Researcher: The target is a cyclic diguanosine monophosphate-binding protein from Cellvibrionaceae. How does the starting design sit on it?

Target: MSGHERRRFTRIPFDLDTQLSQGGNQWRAELRDISLNGALVAGLDAAQLDSASPIQLAVTLSDQAVITMQTTLAHHSDSELGLACQSMDLNSMQHLRRMLELNLGDPSAAERELRELLTAE

Starting binder: HPNLAVLKEVKAQEKEFKKQIQAIYDDFLVKVKTQDKKAEKKEFKKKMLKLLNEVMAYMDEKAKLVGPEGVRPYIANLIDMMLLATLTVNSV

Folding the sequences together gives this model.
Amino acid sequence: MSGHERRRFTRIPFDLDTQLSQGGNQWRAELRDISLNGALVAGLDAAQLDSASPIQLAVTLSDQAVITMQTTLAHHSDSELGLACQSMDLNSMQHLRRMLELNLGDPSAAERELRELLTAE
Amino acid sequence: HPNLAVLKEVKAQEKEFKKQIQAIYDDFLVKVKTQDKKAEKKEFKKKMLKLLNEVMAYMDEKAKLVGPEGVRPYIANLIDMMLLATLTVNSV
Repeated sequence: MSGHERRRFTRIPFDLDTQLSQGGNQWRAELRDISLNGALVAGLDAAQLDSASPIQLAVTLSDQAVITMQTTLAHHSDSELGLACQSMDLNSMQHLRRMLELNLGDPSAAERELRELLTAE
Repeated sequence: HPNLAVLKEVKAQEKEFKKQIQAIYDDFLVKVKTQDKKAEKKEFKKKMLKLLNEVMAYMDEKAKLVGPEGVRPYIANLIDMMLLATLTVNSV
């Protein structure tokens, strides 16, 4: 079995407005790391959450760019919560990709790759 | 001066194409919960390929008015979104 490929994480900008929500409750949190697979947040005790229910993560990049991720609590410590991504809309994925400086390359090559993916069985 | 009216139209149409990409993706996510994954992936790919062809036909026509470089950023954004959606669907 081949090893997995991990996407590289770029250092995230300091002080992004980050909120968790669950069942009508909202909490402010400190974003420590984020990827397409999940996030690490601090400033919130795991005991304040229902660990059996989904947690919505919202990270505001600007007035017009918000990353919204549906997550579950995957692990926690006294200082951090590890949130596993369950789903994320395409606009949020695109915002996150741009923030992480992921590059899909030349548009012509990307179109050819997309057509191959869409026609493969 | 590029044709600013055409570029404003292209920008508005890009937003509409993004809504359609999102709708195809959301429909897949709903249906795959209760239906055959292989069949739903095939239907997703069919719809997305049709939309890709519509996007490229539209942008080819507008490129005649504003040049290929005038539409290239919009093409790149839409293809990027379609790639992310398709890679995510393939992983389901």

Modeller: Every structure and outcome here is inferred from predictions, not measured. The binder's third helix lies along target L90, M93, R97 and the stretch from P107 to L118. Its second helix meets target E111 through A120, and its first touches target L90.

Researcher: Binder Q22 rests on target L90, and binder T88 grazes target M93. Would Q22Y with T88W make a stronger or weaker candidate?

Modeller: Neither; the prediction is about equivalent. Y22 adds a hydrogen bond to target N91, and W88 packs on target L36, C85, M88 and M93. Binder R72 and N77 lose polar contacts, perhaps cancelling the gain.

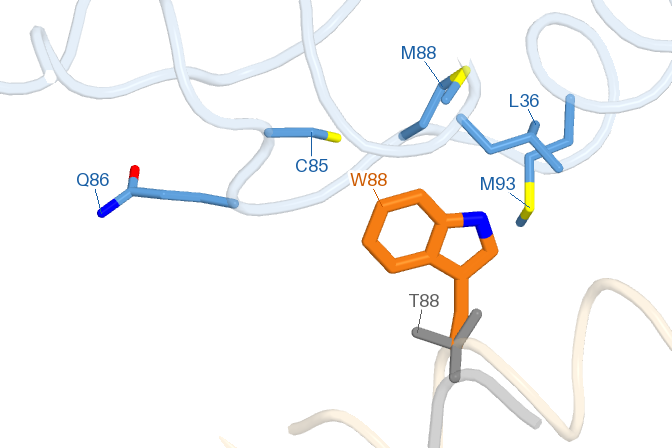
T88W near target L36, M88 and M93, with the old side chain gray, the new orange and target residues blue. The close-ups each come from a single predicted structure, whose polar contacts are dashed; the text goes by what most predictions agree on, which may be fewer bonds.

Researcher: Binder R72 pairs with target D106 and touches P107; binder M82 lies on target L114. How do R72M and M82W rate for affinity?

Modeller: Negative, in the prediction, with no reliable placement of the binder. The lost salt bridge or the added bulk could be responsible.

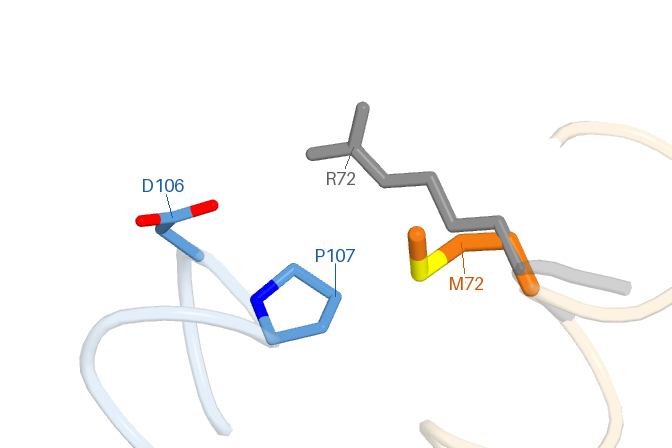
R72M with target D106 and P107.

Researcher: Binder L84 packs against target M93 and R97. How would L84T fare?

Modeller: Likely on par with the reference. Threonine keeps both contacts and hydrogen-bonds to target R97, so a smaller side chain seems tolerated.

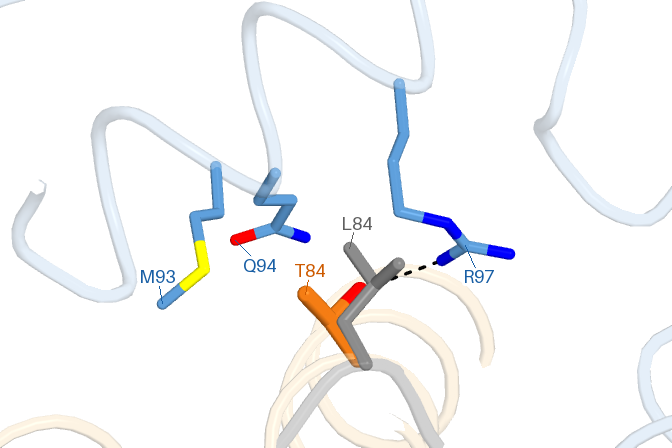
L84T with target M93, Q94 and R97.

Researcher: Any binding penalty from L84I at that same spot, plus L65E, where the leucine has no lasting target contact?

Modeller: None predicted, and no bonus. I84 makes similar contacts, adding target Q94, while E65 stays out of the interface.

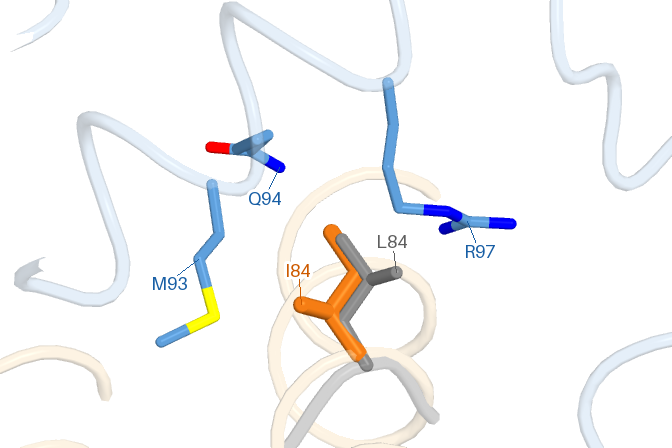
L84I with target M93, Q94 and R97.

Researcher: Is M82W alone, replacing the methionine on target L114, stronger or weaker?

Modeller: Weaker, the model suggests, and the binder again has no dependable pose. Tryptophan may be hard to accommodate in this design.

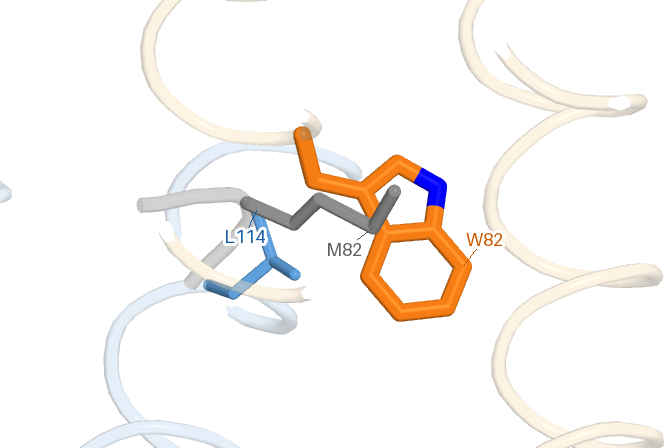
M82W with target L114.

Researcher: Binder Q22 touches target L90, and binder L52 packs on target L114 and R115. How do Q22N and L52F rate?

Modeller: Negative for predicted affinity, with the placement uncertain. The ring may crowd the target helix, though Q22N could contribute.

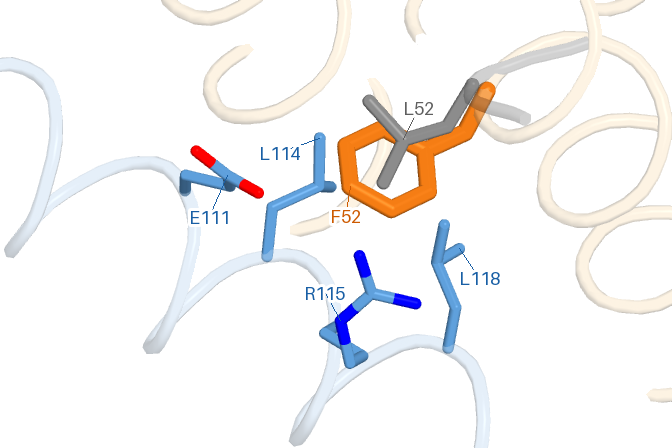
L52F with target E111, L114, R115 and L118.

Researcher: Binder P2 sits in a loop without steady target contact. How would P2K fare?

Modeller: Likely level with the reference. Lysine finds no partner either, so the starting design stays.

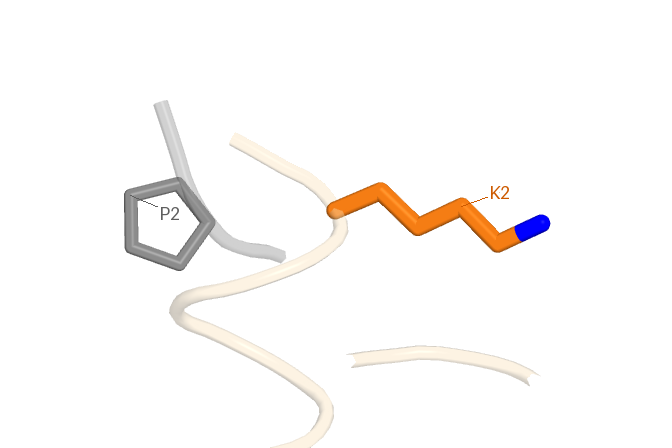
P2K, with no target residue close enough to draw.

Researcher: Binder A76 rests on target P107. Any penalty from A76N?

Modeller: None; the prediction is a bonus, and this becomes the reference. The binder shifts, and N76 lies against target R97. Binder L83 now reaches target L36 and M93, while binder K18 leaves the like-charged target R98. The new seating probably explains the gain, despite some lost contacts.

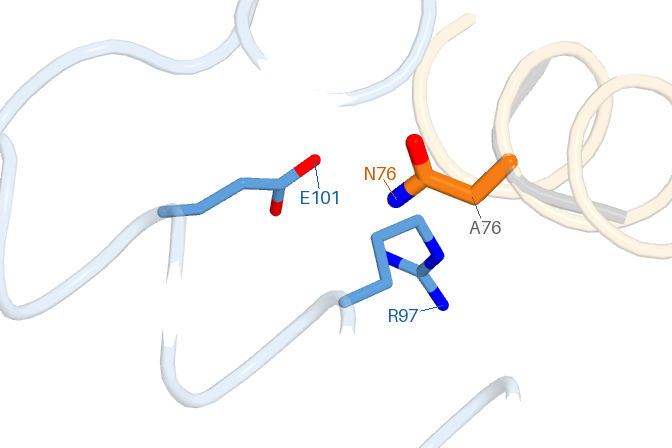
A76N with target R97 and E101.

Researcher: Binder R72 still touches target P107. Is R72M stronger or weaker here?

Modeller: Much weaker, as modelled. Methionine holds no steady contact. Arginine's charge may suit this acidic part of the target, but one lost contact hardly explains so large a drop.

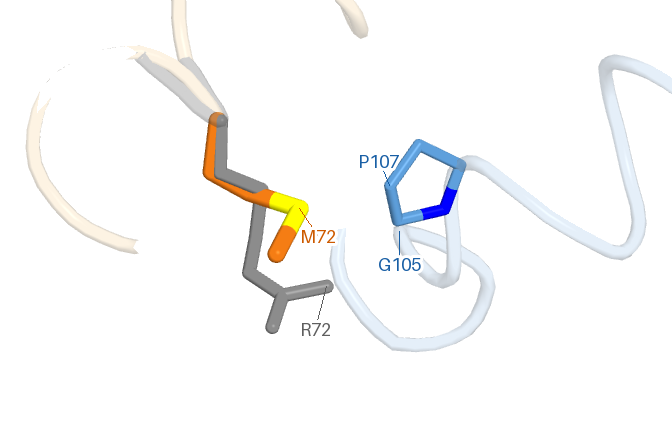
R72M with target G105 and P107.

Researcher: Binder N76 lies on target R97, and binder L87 on target L117. How do N76A and L87I rate?

Modeller: Strongly negative, by prediction. The binder moves, both new residues make only glancing contact, and binder L83 loses target L36 and M93. That looks like the earlier shift undone, though L87I may share the blame.

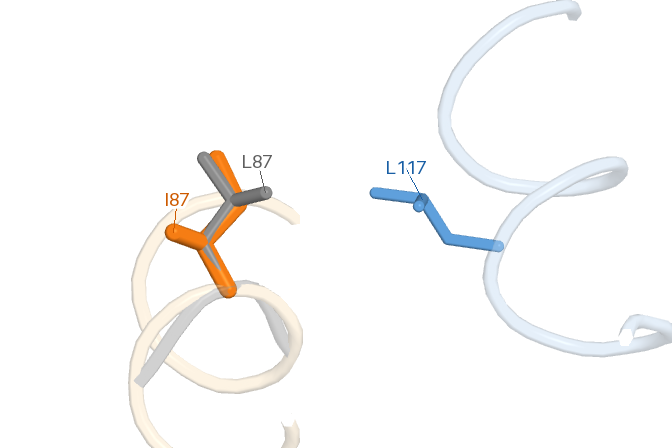
L87I with target L117.

Researcher: Binder M82 packs on target L114, and binder S91 brushes target Q86. How would M82W with S91N fare?

Modeller: Likely better than the reference, which it replaces. W82 keeps target L114, and N91 hydrogen-bonds to the backbone of target Q86, in a strand. That bond is a plausible cause, since tryptophan hurt earlier, but neither edit is isolated here.

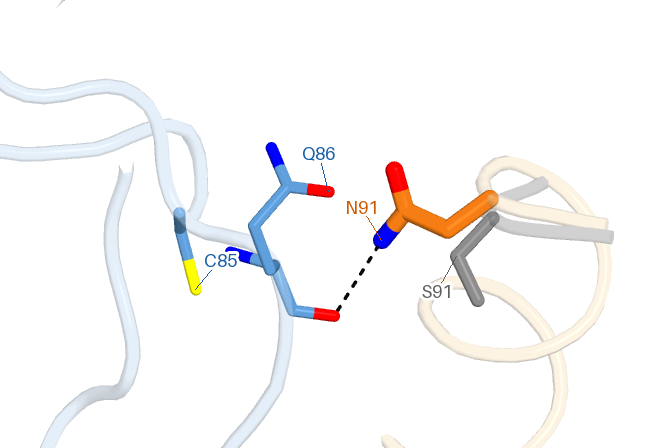
S91N with target C85 and Q86.

Researcher: Binder L49 lightly touches target R115, L118 and T119. Any penalty from L49F?

Modeller: Yes, a large predicted one, and no trustworthy pose emerges. There may be too little room for a ring beside the target helix.

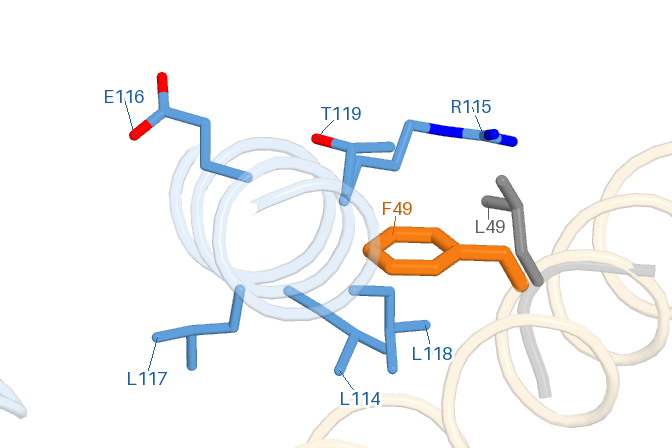
L49F with target R115, L118 and T119.

Researcher: Binder W82 sits on target L114, and binder L84 on target M88, L90 and M93. Is W82M with L84V stronger or weaker?

Modeller: Much stronger, the model suggests, making this the reference. M82 keeps target L114, and V84 keeps target L90 and M93. Binder I79 gains target L114, and binder D80 gains target M93. Less bulk may let the helix settle closer, but the credit can't be divided, and other edits at 84 were neutral in the starting design.

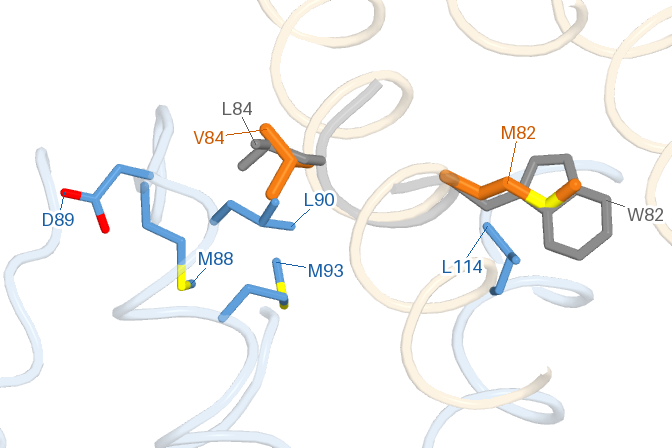
L84V and W82M with target L90, M93 and L114.

Researcher: Binder K38 grazes target E121, and binder L87 loosely meets several target residues, including L36, M93 and L117. How do K38P and L87H rate?

Modeller: Strongly negative for predicted affinity. P38 has no steady contact, while H87 hydrogen-bonds to the backbone of target L36 and packs on N37, C85 and L117. Proline may disturb the second helix, or histidine may suit these greasy surroundings poorly.

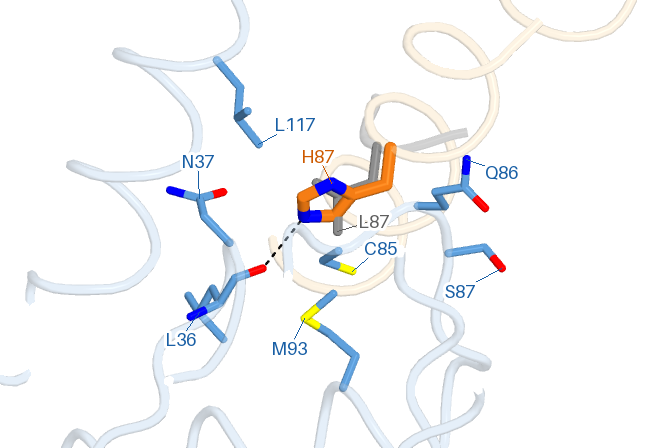
L87H with target L36, N37, C85 and L117.

Researcher: Binder I79 covers target A110, E111 and L114; binder L83 covers target L36, M93 and L114. How would I79D with L83E fare?

Modeller: Likely far worse than the reference, with no convincing pose. Burying two carboxylates on a mostly hydrophobic surface, near target E111, is probably costly.

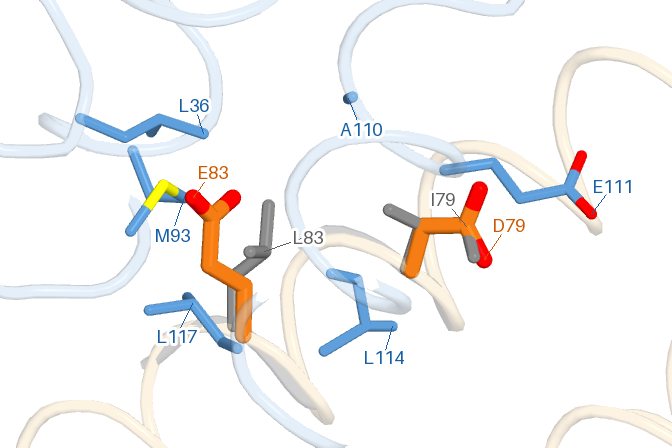
I79D and L83E with target L36, M93, E111 and L114.

Researcher: Any penalty from L87Y alone, replacing that loosely held leucine?

Modeller: Yes, a large one is predicted. Y87 hydrogen-bonds to target E113 and packs on L117, but the binder shifts, losing contacts from N76 to target R97 and from D80 and L83 to target M93. The new bond apparently cannot repay that displacement.

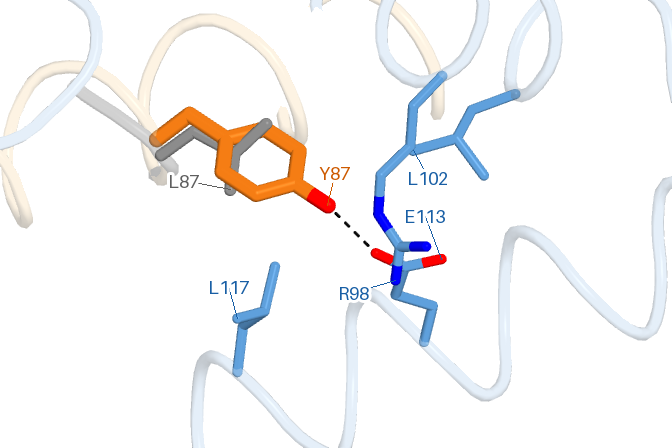
L87Y with target E113 and L117.

Researcher: Binder L52 lies against target L114 and R115. Is L52A stronger or weaker?

Modeller: Neither; it is predicted to be about equivalent. Alanine only skims both residues, so the leucine's packing seems dispensable.

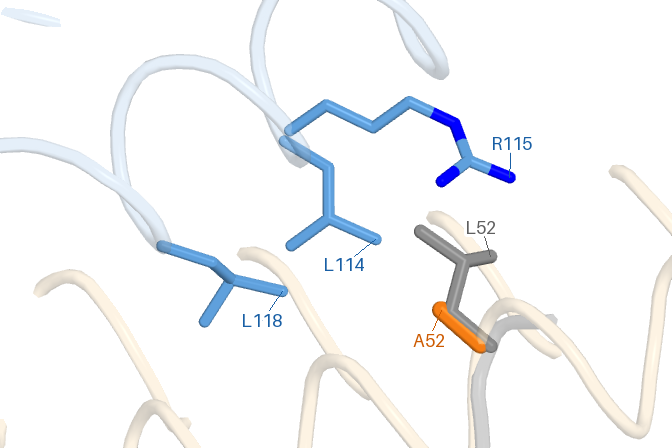
L52A with target L114, R115 and L118.

Researcher: Binder T88 brushes target Q86 and S87, and binder V92 has no steady contact. How do T88E and V92Q rate?

Modeller: Null, most likely, for predicted affinity. Contacts stay much the same, suggesting this edge tolerates polar residues.

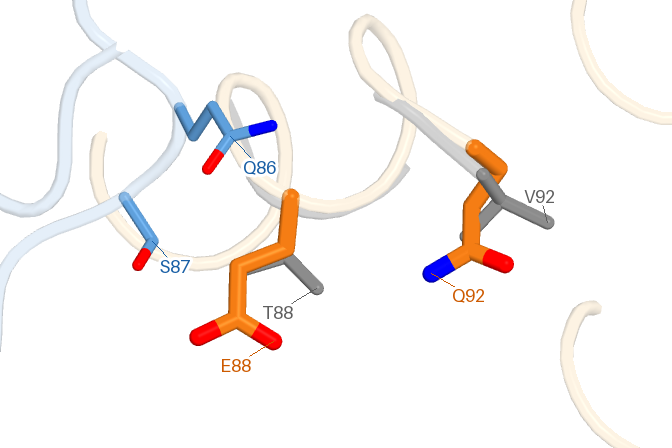
T88E and V92Q with target Q86 and S87.

Researcher: Binder N76 packs on target R97. How would N76R fare?

Modeller: Likely far worse than the reference. The binder shifts, and R76 touches target L104 and hydrogen-bonds to the G105 backbone, but approaches positively charged R98. Binder D80 loses its packing on target M93 and R97. Length and charge repulsion probably unseat the helix.

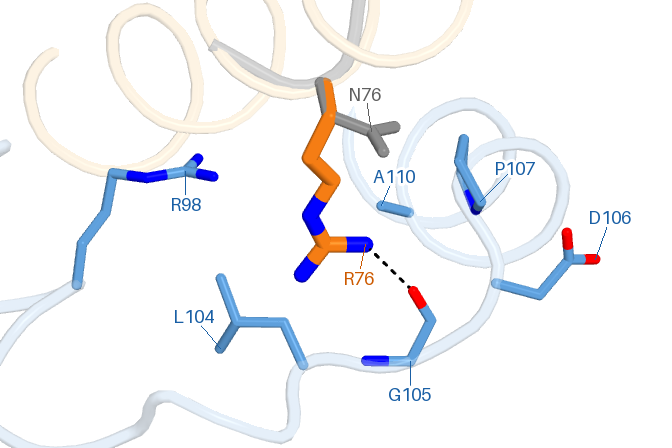
N76R with target R98, L104 and G105.

Researcher: Which design is best overall, and what does this target want?

Modeller: The one carrying A76N, L84V and S91N, predicted to be far better than the start, with a confidently modelled interface.

Final binder: HPNLAVLKEVKAQEKEFKKQIQAIYDDFLVKVKTQDKKAEKKEFKKKMLKLLNEVMAYMDEKAKLVGPEGVRPYINNLIDMMLVATLTVNNV

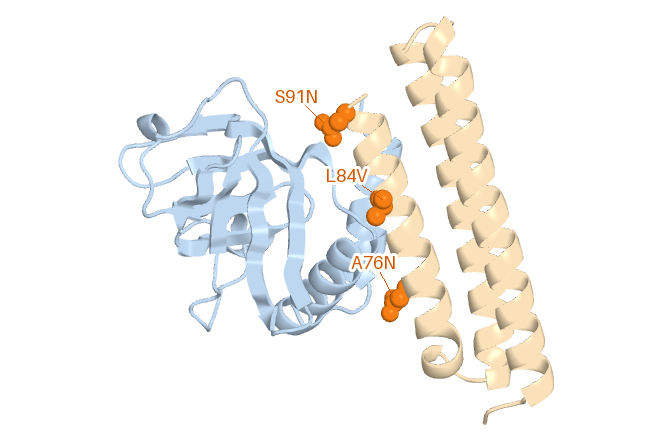
The final complex, with the target pale blue, the binder pale orange and changed side chains as orange spheres.

Modeller: The predictions favor a hydrophobic third-helix face of moderate bulk: binder I79, M82, L83 and V84 over target L36, L90, M93 and L114. Binder M48, L49 and T86 cover target L118. Around that core, they favor binder N76 against target R97, binder D80 forming a salt bridge with it, and binder N91 bonding to target Q86. Binder R72 and L87 are worth keeping despite their sparse contacts, while positions 2, 52, 65, 88 and 92 tolerate some change.

They disfavor acids at binder 79 and 83 together, arginine at 76, and rings at 49 and 87; tryptophan at 82 depends on context. An extra hydrogen bond seems a poor trade when it moves the third helix off target M93 and R97.